The target is a thioredoxin domain-containing protein from rosids.

Target sequence: MLNFVMMLIMYSVQRVVITLHHIIKGTVIHYFGFKHLSMGLCVTKPKTDGDDSDHNAEFADSNVIIINTKESWDQKLEEAKRDGKIVIANFSANWCGPCKMIAPFYCELSEKYPSLMFVVIDVDEMTDFSSSWDIKATPTFFFLRDGEQIDKLVGANKPELQKKIIALLDSTACDEK

Starting minibinder sequence: PLLPGGGFSPEEREILREIMENLRPYLEELIDIFLEPFMSEEEREDFKSIFRYHFRRQLRRLMRQ

A model of the two together, with the target as the first chain:
Amino acid sequence: MLNFVMMLIMYSVQRVVITLHHIIKGTVIHYFGFKHLSMGLCVTKPKTDGDDSDHNAEFADSNVIIINTKESWDQKLEEAKRDGKIVIANFSANWCGPCKMIAPFYCELSEKYPSLMFVVIDVDEMTDFSSSWDIKATPTFFFLRDGEQIDKLVGANKPELQKKIIALLDSTACDEK
Amino acid sequence: PLLPGGGFSPEEREILREIMENLRPYLEELIDIFLEPFMSEEEREDFKSIFRYHFRRQLRRLMRQ
């Protein structure tokens, strides 16, 4: 019985250590793989399809809503209108380094500000939709109230993105009085 | 196979999650301390944001096991 308890404790500690190893390894690879692309943007898709990253996997563990169809876009805008939520729409691409560098921050914001609706649109999966929004570079962020654009941010500018979000929250708090 | 039945119970996984969440702020402080000679404050904040992203992902995977 004592040896069994000691083995269980040892395996629990090993699982913690292995989990920490994966966290640190993933962090180092992600940061150093894309750090030179921070605050930038992408204009032209590369000719080679060298980026196999899963866009869904990048956002799946957050409060970010992945938009794959025009119908789901329309449904989420209608939900946001009913709930009085401002929508932040992130037009993003799997091949875009600045998009990958800002994605963890965007996910973090979605968890920190649950009163806002955060969505992401893959410009390559929704090409006609993205063209109708005049997307010339990724990432591009639109801020929508009642289905209408009230602000726009082009490029992976974390300080400006957070500044615009804070400004919207201050405005929303006054309105709710 | 060291743990029969596929690992921990839901209660044990919740305890592990709480332990990891309690460790996270100390790990972030250690990152700041050890990387300060090599990275600016802005660079360290970017690194920690990515760290929290991977931390959250790995914890969710742990809870699904």

All structures and outcomes here come from computation, and none has been measured experimentally.

## Round 1

The binder substitutions Glu12Gln, Tyr53Trp and Phe55Tyr leave predicted binding essentially unchanged. Trp53 keeps the tyrosine's contacts with target His30 and Pro104 and adds target Glu58, while Tyr55 extends from target Ile23 to Leu20. Position 12 makes no lasting contact in either form. The added contacts bring no net gain, and the starting design remains the parent.

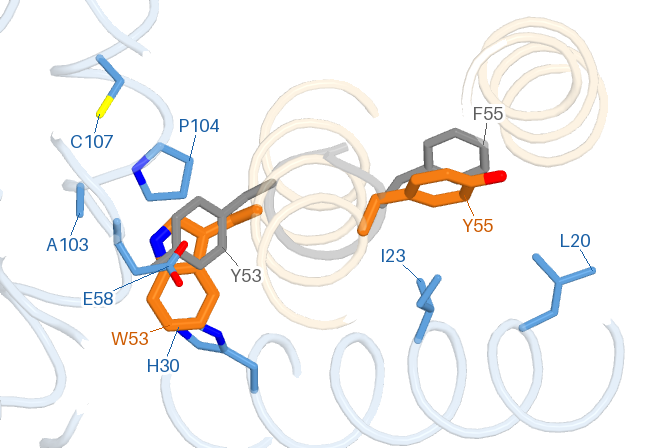
Tyr53Trp and Phe55Tyr near target Leu20, Ile23, His30, Glu58 and Pro104, with old side chains gray, new ones orange and target residues blue. Dashes in these pictures mark polar contacts in a single prediction; the text goes by what most predictions agree on, which may be fewer bonds.

## Round 2

With Gly7Glu, Leu27Val and Arg52Glu, predicted affinity falls. Binder Arg52 loses its salt bridge to target Glu108, and placing a second negative charge there is the likeliest cause. Binder position 7 stays free of the target, and position 27 still only grazes target Leu20. The parent is kept.

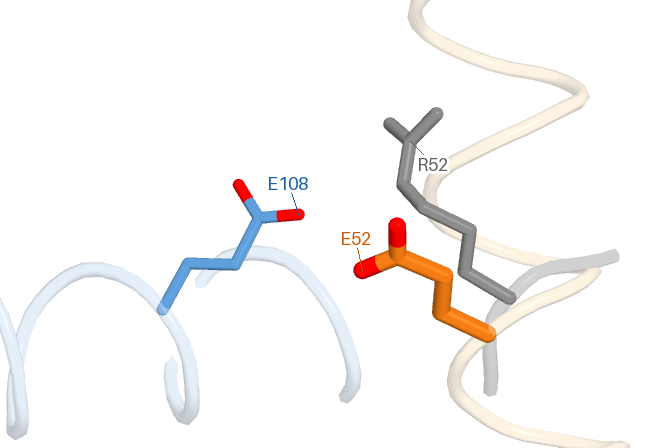
Arg52Glu beside target Glu108.

## Round 3

Leu2Pro, Ser49Thr and His54Arg together improve the modelled interface, and this variant becomes the parent. Thr49 keeps serine's hydrogen bond to target Glu108 and, with its extra methyl group, also meets target Pro104 and Phe105. Binder Asp46 and Ile50 now reach Phe105 too. Arg54 preserves hydrogen bonds to target His30 and the Gly26 backbone but leaves Ile23, and Pro2 gives up target Tyr11. The tighter fit around Phe105 plausibly explains the gain, though no substitution is tested alone.

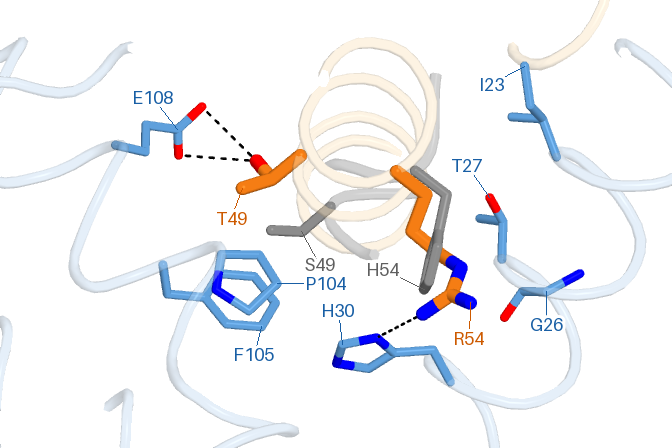
His54Arg and Ser49Thr with target Gly26, Thr27, His30, Pro104, Phe105 and Glu108.

## Round 4

Combining Leu23Val, Arg57Phe and Arg60Val is predicted to be very harmful, and the variant cannot be placed reliably on the target. In the parent, Leu23 and Arg57 only skim the target, and Arg60 rests against target Ala60. These light contacts do not explain so large a loss, although removing two positive charges near acidic target Glu58 and Asp61 may contribute.

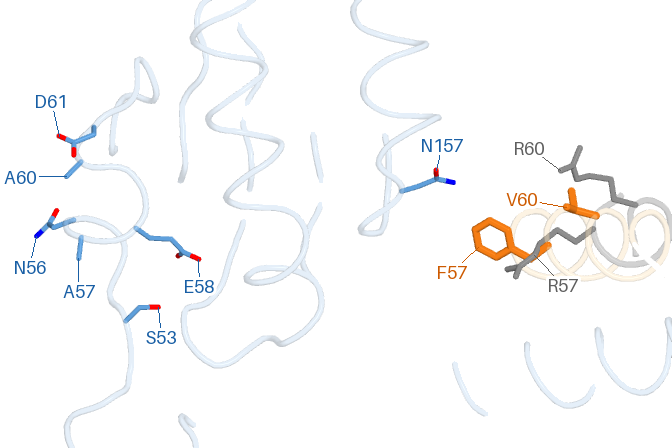
Arg60Val and Arg57Phe near target Ala57, Glu58, Ala60 and Asp61.

## Round 5

Predicted binding is sharply reduced by Leu3Ala, Leu27Glu and Phe51Ile, with no dependable binding arrangement. The parent's Leu27 and Phe51 cover target Leu20 and Ile23, respectively, while its Leu3 has no stable contact. Introducing a charge and removing an aromatic ring probably both suit this hydrophobic surface poorly.

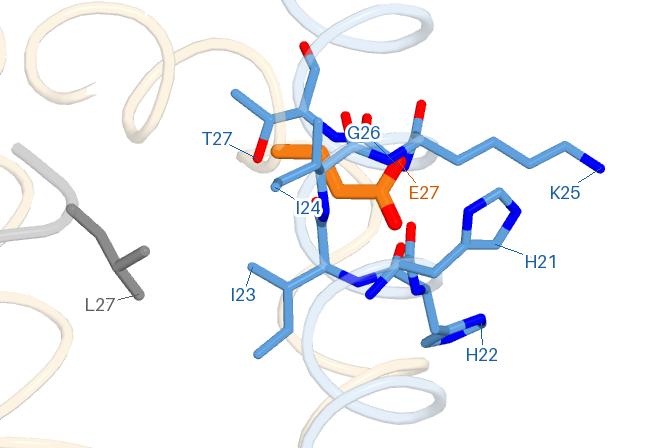
Leu27Glu, with the variant laid onto the parent's pose, near target Ile23, Ile24 and Thr27.

## Round 6

Met39Phe, Phe47His and Thr49Arg make the modelled interface deteriorate severely, leaving the binder's placement uncertain. In the parent, Met39 touches target Tyr31, and Phe47 lies across target Thr27, Val28 and Tyr31. Histidine is a more polar cover for that patch, and arginine may be too long for the space Thr49 fills beside target Pro104 and Phe105.

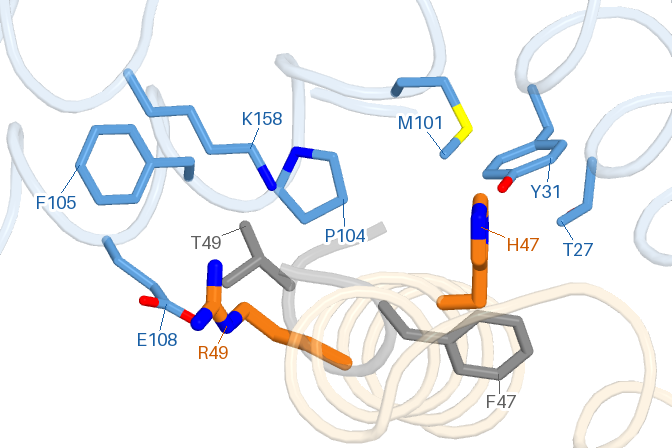
Phe47His and Thr49Arg near target Thr27, Tyr31, Pro104, Phe105 and Glu108.

## Round 7

Predicted affinity is lower with Leu27Phe, Met39Leu and Arg56Ala. Phe27 and Leu39 retain their partners, target Leu20 and Tyr31. Alanine, however, cannot replace Arg56's salt bridge to target Glu111 or its hydrogen bond to the target Asp61 backbone, which is the most evident cost. Binder Asp46 and Ile50 also lose target Phe105.

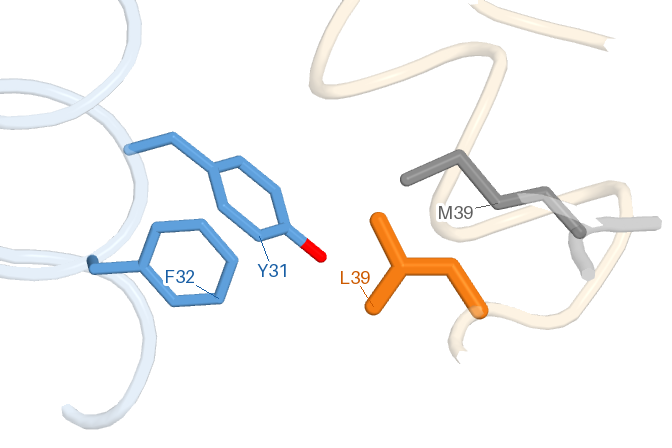
Met39Leu beside target Tyr31 and Phe32.

## Round 8

The set Pro1Val, Asp46Asn and Arg60Tyr is predicted to be harmful. Asn46 trades aspartate's salt bridge with target Lys158 for a hydrogen bond and shifts from target Phe105 to Tyr31. Binder Thr49 and Ile50 lose Phe105 as well. Tyr60 adds target Asn56 and Ala57, apparently without compensating, and position 1 remains unengaged. The round 3 design stays the parent.

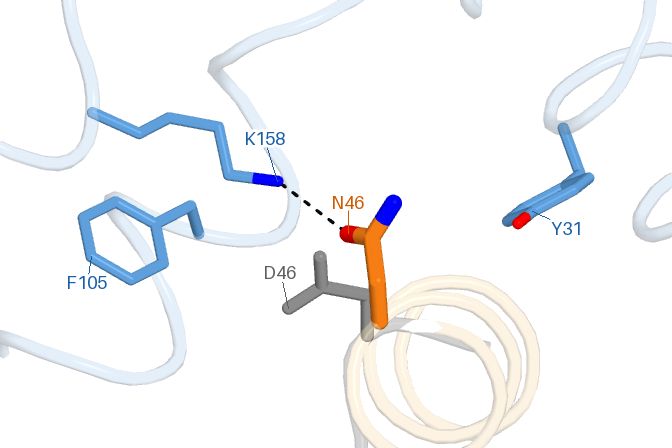
Asp46Asn with target Tyr31, Phe105 and Lys158.

## Round 9

With Leu16Ile, Phe55Tyr and Gln58Glu, predicted affinity rises, and all three are carried forward. Where Leu16 only brushed target Ser12, Arg15 and Val16, Ile16 settles against them, and binder Glu11, Glu12 and Ile15 gain target Leu8. Tyr55 again adds target Leu20, and binder Glu58 keeps target Ile23. Since Tyr55 brought no net gain in round 1's combination, better seating of the binder's first helix is the more likely explanation.

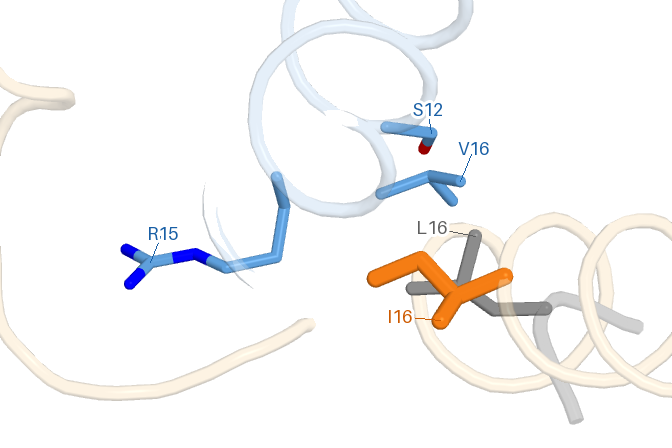
Leu16Ile against target Ser12, Arg15 and Val16.

## Round 10

Glu43Phe, Thr49His and Arg60Leu greatly reduce predicted binding, and no credible complex emerges. They remove two of the parent's salt bridges, from Glu43 to target Lys35 and from Arg60 to target Asp61. As in round 6, a bulky residue also replaces Thr49 and may crowd target Pro104 and Phe105. The individual effects cannot be separated.

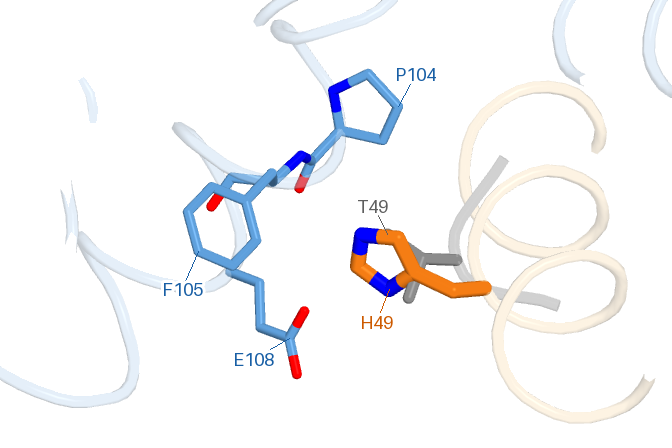
Thr49His near target Pro104, Phe105 and Glu108.

## Round 11

The modelled interface deteriorates with Glu12Gly, Glu58Lys and Leu62Tyr. Gly12 loses target Leu8, and neighbouring binder residues loosen their hold, perhaps because glycine destabilizes the first helix. Tyr62 gives up leucine's contact with target Thr19 and scarcely reaches target Arg15. Lys58 picks up Thr19 while keeping target Ile23, but the parent is retained.

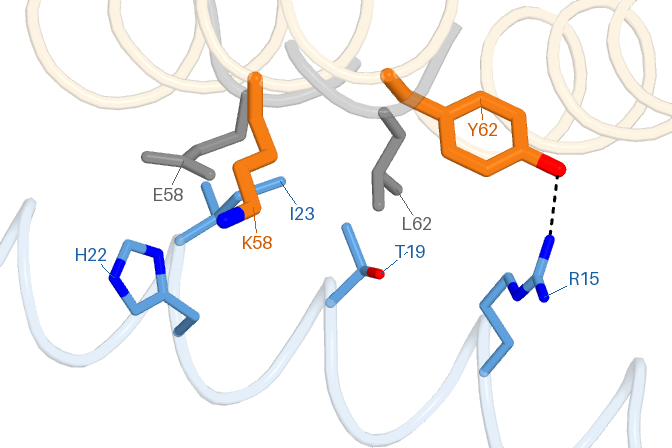
Glu58Lys and Leu62Tyr near target Arg15, Thr19, His22 and Ile23.

## Round 12

Predicted affinity falls steeply with Glu42Ala, Arg57Lys and Glu58Leu. Binder position 42 stays off the target, Lys57 is as peripheral as the arginine was, and Leu58 adds target His22 to Ile23. These local changes do not account for the result. Farther away, binder Glu11, Glu12 and Ile15 all lose target Leu8, suggesting a shift of the first helix.

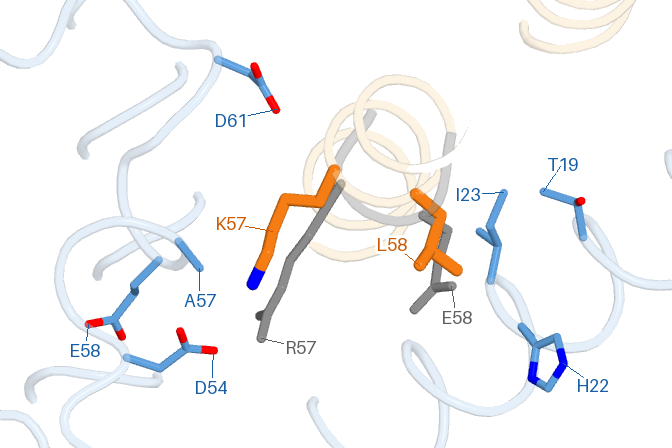
Arg57Lys and Glu58Leu near target His22, Ile23, Ala57, Glu58 and Asp61.

## Round 13

For Glu12Leu, Ile16Lys and Ile19Ser, predicted binding is reduced. All three positions disengage: 12 from target Leu8, 16 from target Ser12, Arg15 and Val16, and 19 from Val16. Binder Phe8 also leaves Arg15. Lysine and serine probably make poor partners for the nonpolar Val16, and lysine may be repelled by Arg15. The round 9 design remains the parent.

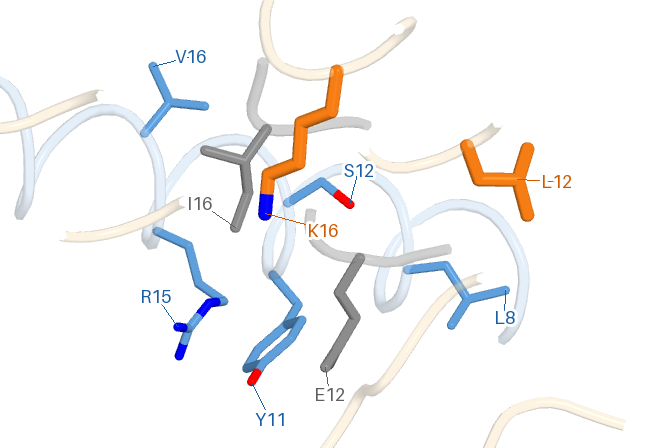
Ile16Lys and Glu12Leu near target Leu8, Ser12, Arg15 and Val16.

## Round 14

Phe8Tyr, Ile19Leu and Tyr53Trp are jointly predicted to be helpful and define the new parent. Tyr8 stays against target Arg15 and adds a hydrogen bond to it, while Leu19 reaches target Val13 as well as Val16. Trp53 keeps the hydrogen bond to the target Glu58 backbone and contacts with target Pro104 and Cys107, but loses Ala103. Binder Arg54 loses its hydrogen bond to target His30. With Trp53 also present in the neutral round 1, the gain more plausibly comes from positions 8 and 19.

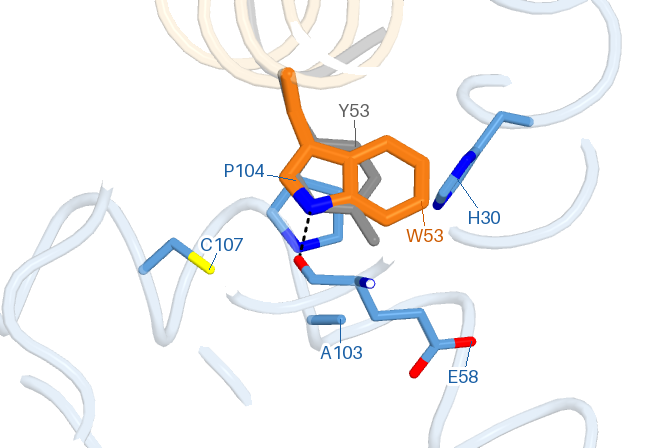
Tyr53Trp among target His30, Glu58, Ala103, Pro104 and Cys107.

## Round 15

Tyr8Phe, Ile16Leu and Thr49Ser, all reversions to starting residues, leave predicted affinity much lower. Phe8 gains target Tyr11 but forfeits the hydrogen bond to target Arg15, and Leu16 retains only a slight touch of target Val16. Ser49 still bonds to target Glu108 but loses Pro104 and Phe105. This supports the value of the three replaced residues as a group, and they are kept.

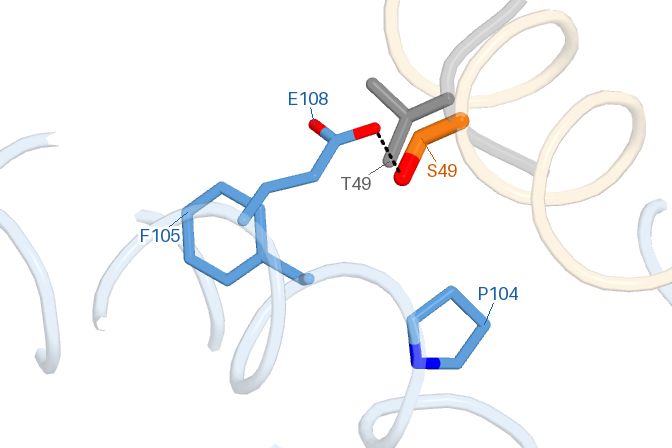
Thr49Ser beside target Pro104, Phe105 and Glu108.

## Round 16

With Met39Tyr, Arg52Asn and Tyr55Leu, the modelled interface deteriorates markedly. Asn52 loses the salt bridge to target Glu108, echoing round 2. The smaller Leu55 holds target Ile23 but not Leu20, and Tyr39 makes only glancing contact with target Tyr31 and Phe32. Binder Ile15 and Ile16 also lose contacts, so the damage appears spread over both helices.

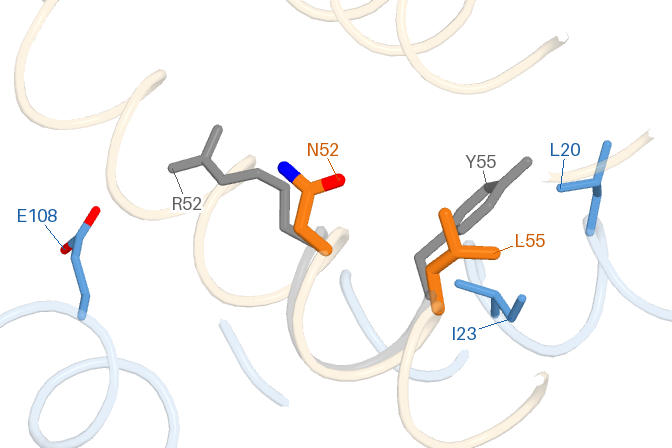
Tyr55Leu and Arg52Asn near target Leu20, Ile23 and Glu108.

## What the predictions favor

The best design is that of round 14, with predicted binding far better than the start and a confidently modelled interface.

Final sequence: PPLPGGGYSPEEREIIRELMENLRPYLEELIDIFLEPFMSEEEREDFKTIFRWRYRRELRRLMRQ

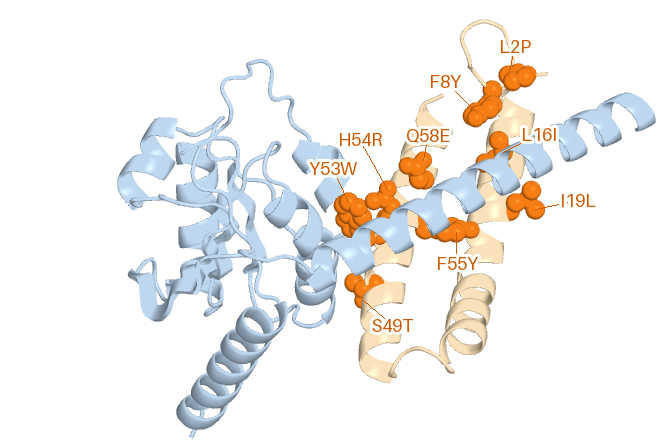
The whole final complex, with the target pale blue, the binder pale orange and side chains that differ from the start as orange spheres.

Because substitutions come in groups, preferences at single positions are inferences. Along the target's largely hydrophobic stretch from Leu8 to Tyr31, the predictions favor nonpolar binder side chains: Ile15, Ile16, Leu19, Met20 and Leu27 in the first helix, then Met39, Phe47, Ile50 and Phe51. Tyrosine suits binder positions 8 and 55, bonding to target Arg15 and covering target Leu20 and Ile23, respectively.

Beside target Pro104 and Phe105, binder position 49 does best with threonine, which is compact yet offers both a methyl group and a hydroxyl for target Glu108. Either tyrosine or tryptophan serves at binder position 53.

Around these contacts, the predictions favor complementary charges: binder Arg52, Arg56 and Arg60 for target Glu108, Glu111 and Asp61, and binder Glu43 and Asp46 for target Lys35 and Lys158. They disfavor removing those charges, putting polar residues against the hydrophobic stretch, and making binder position 49 either bulkier or smaller.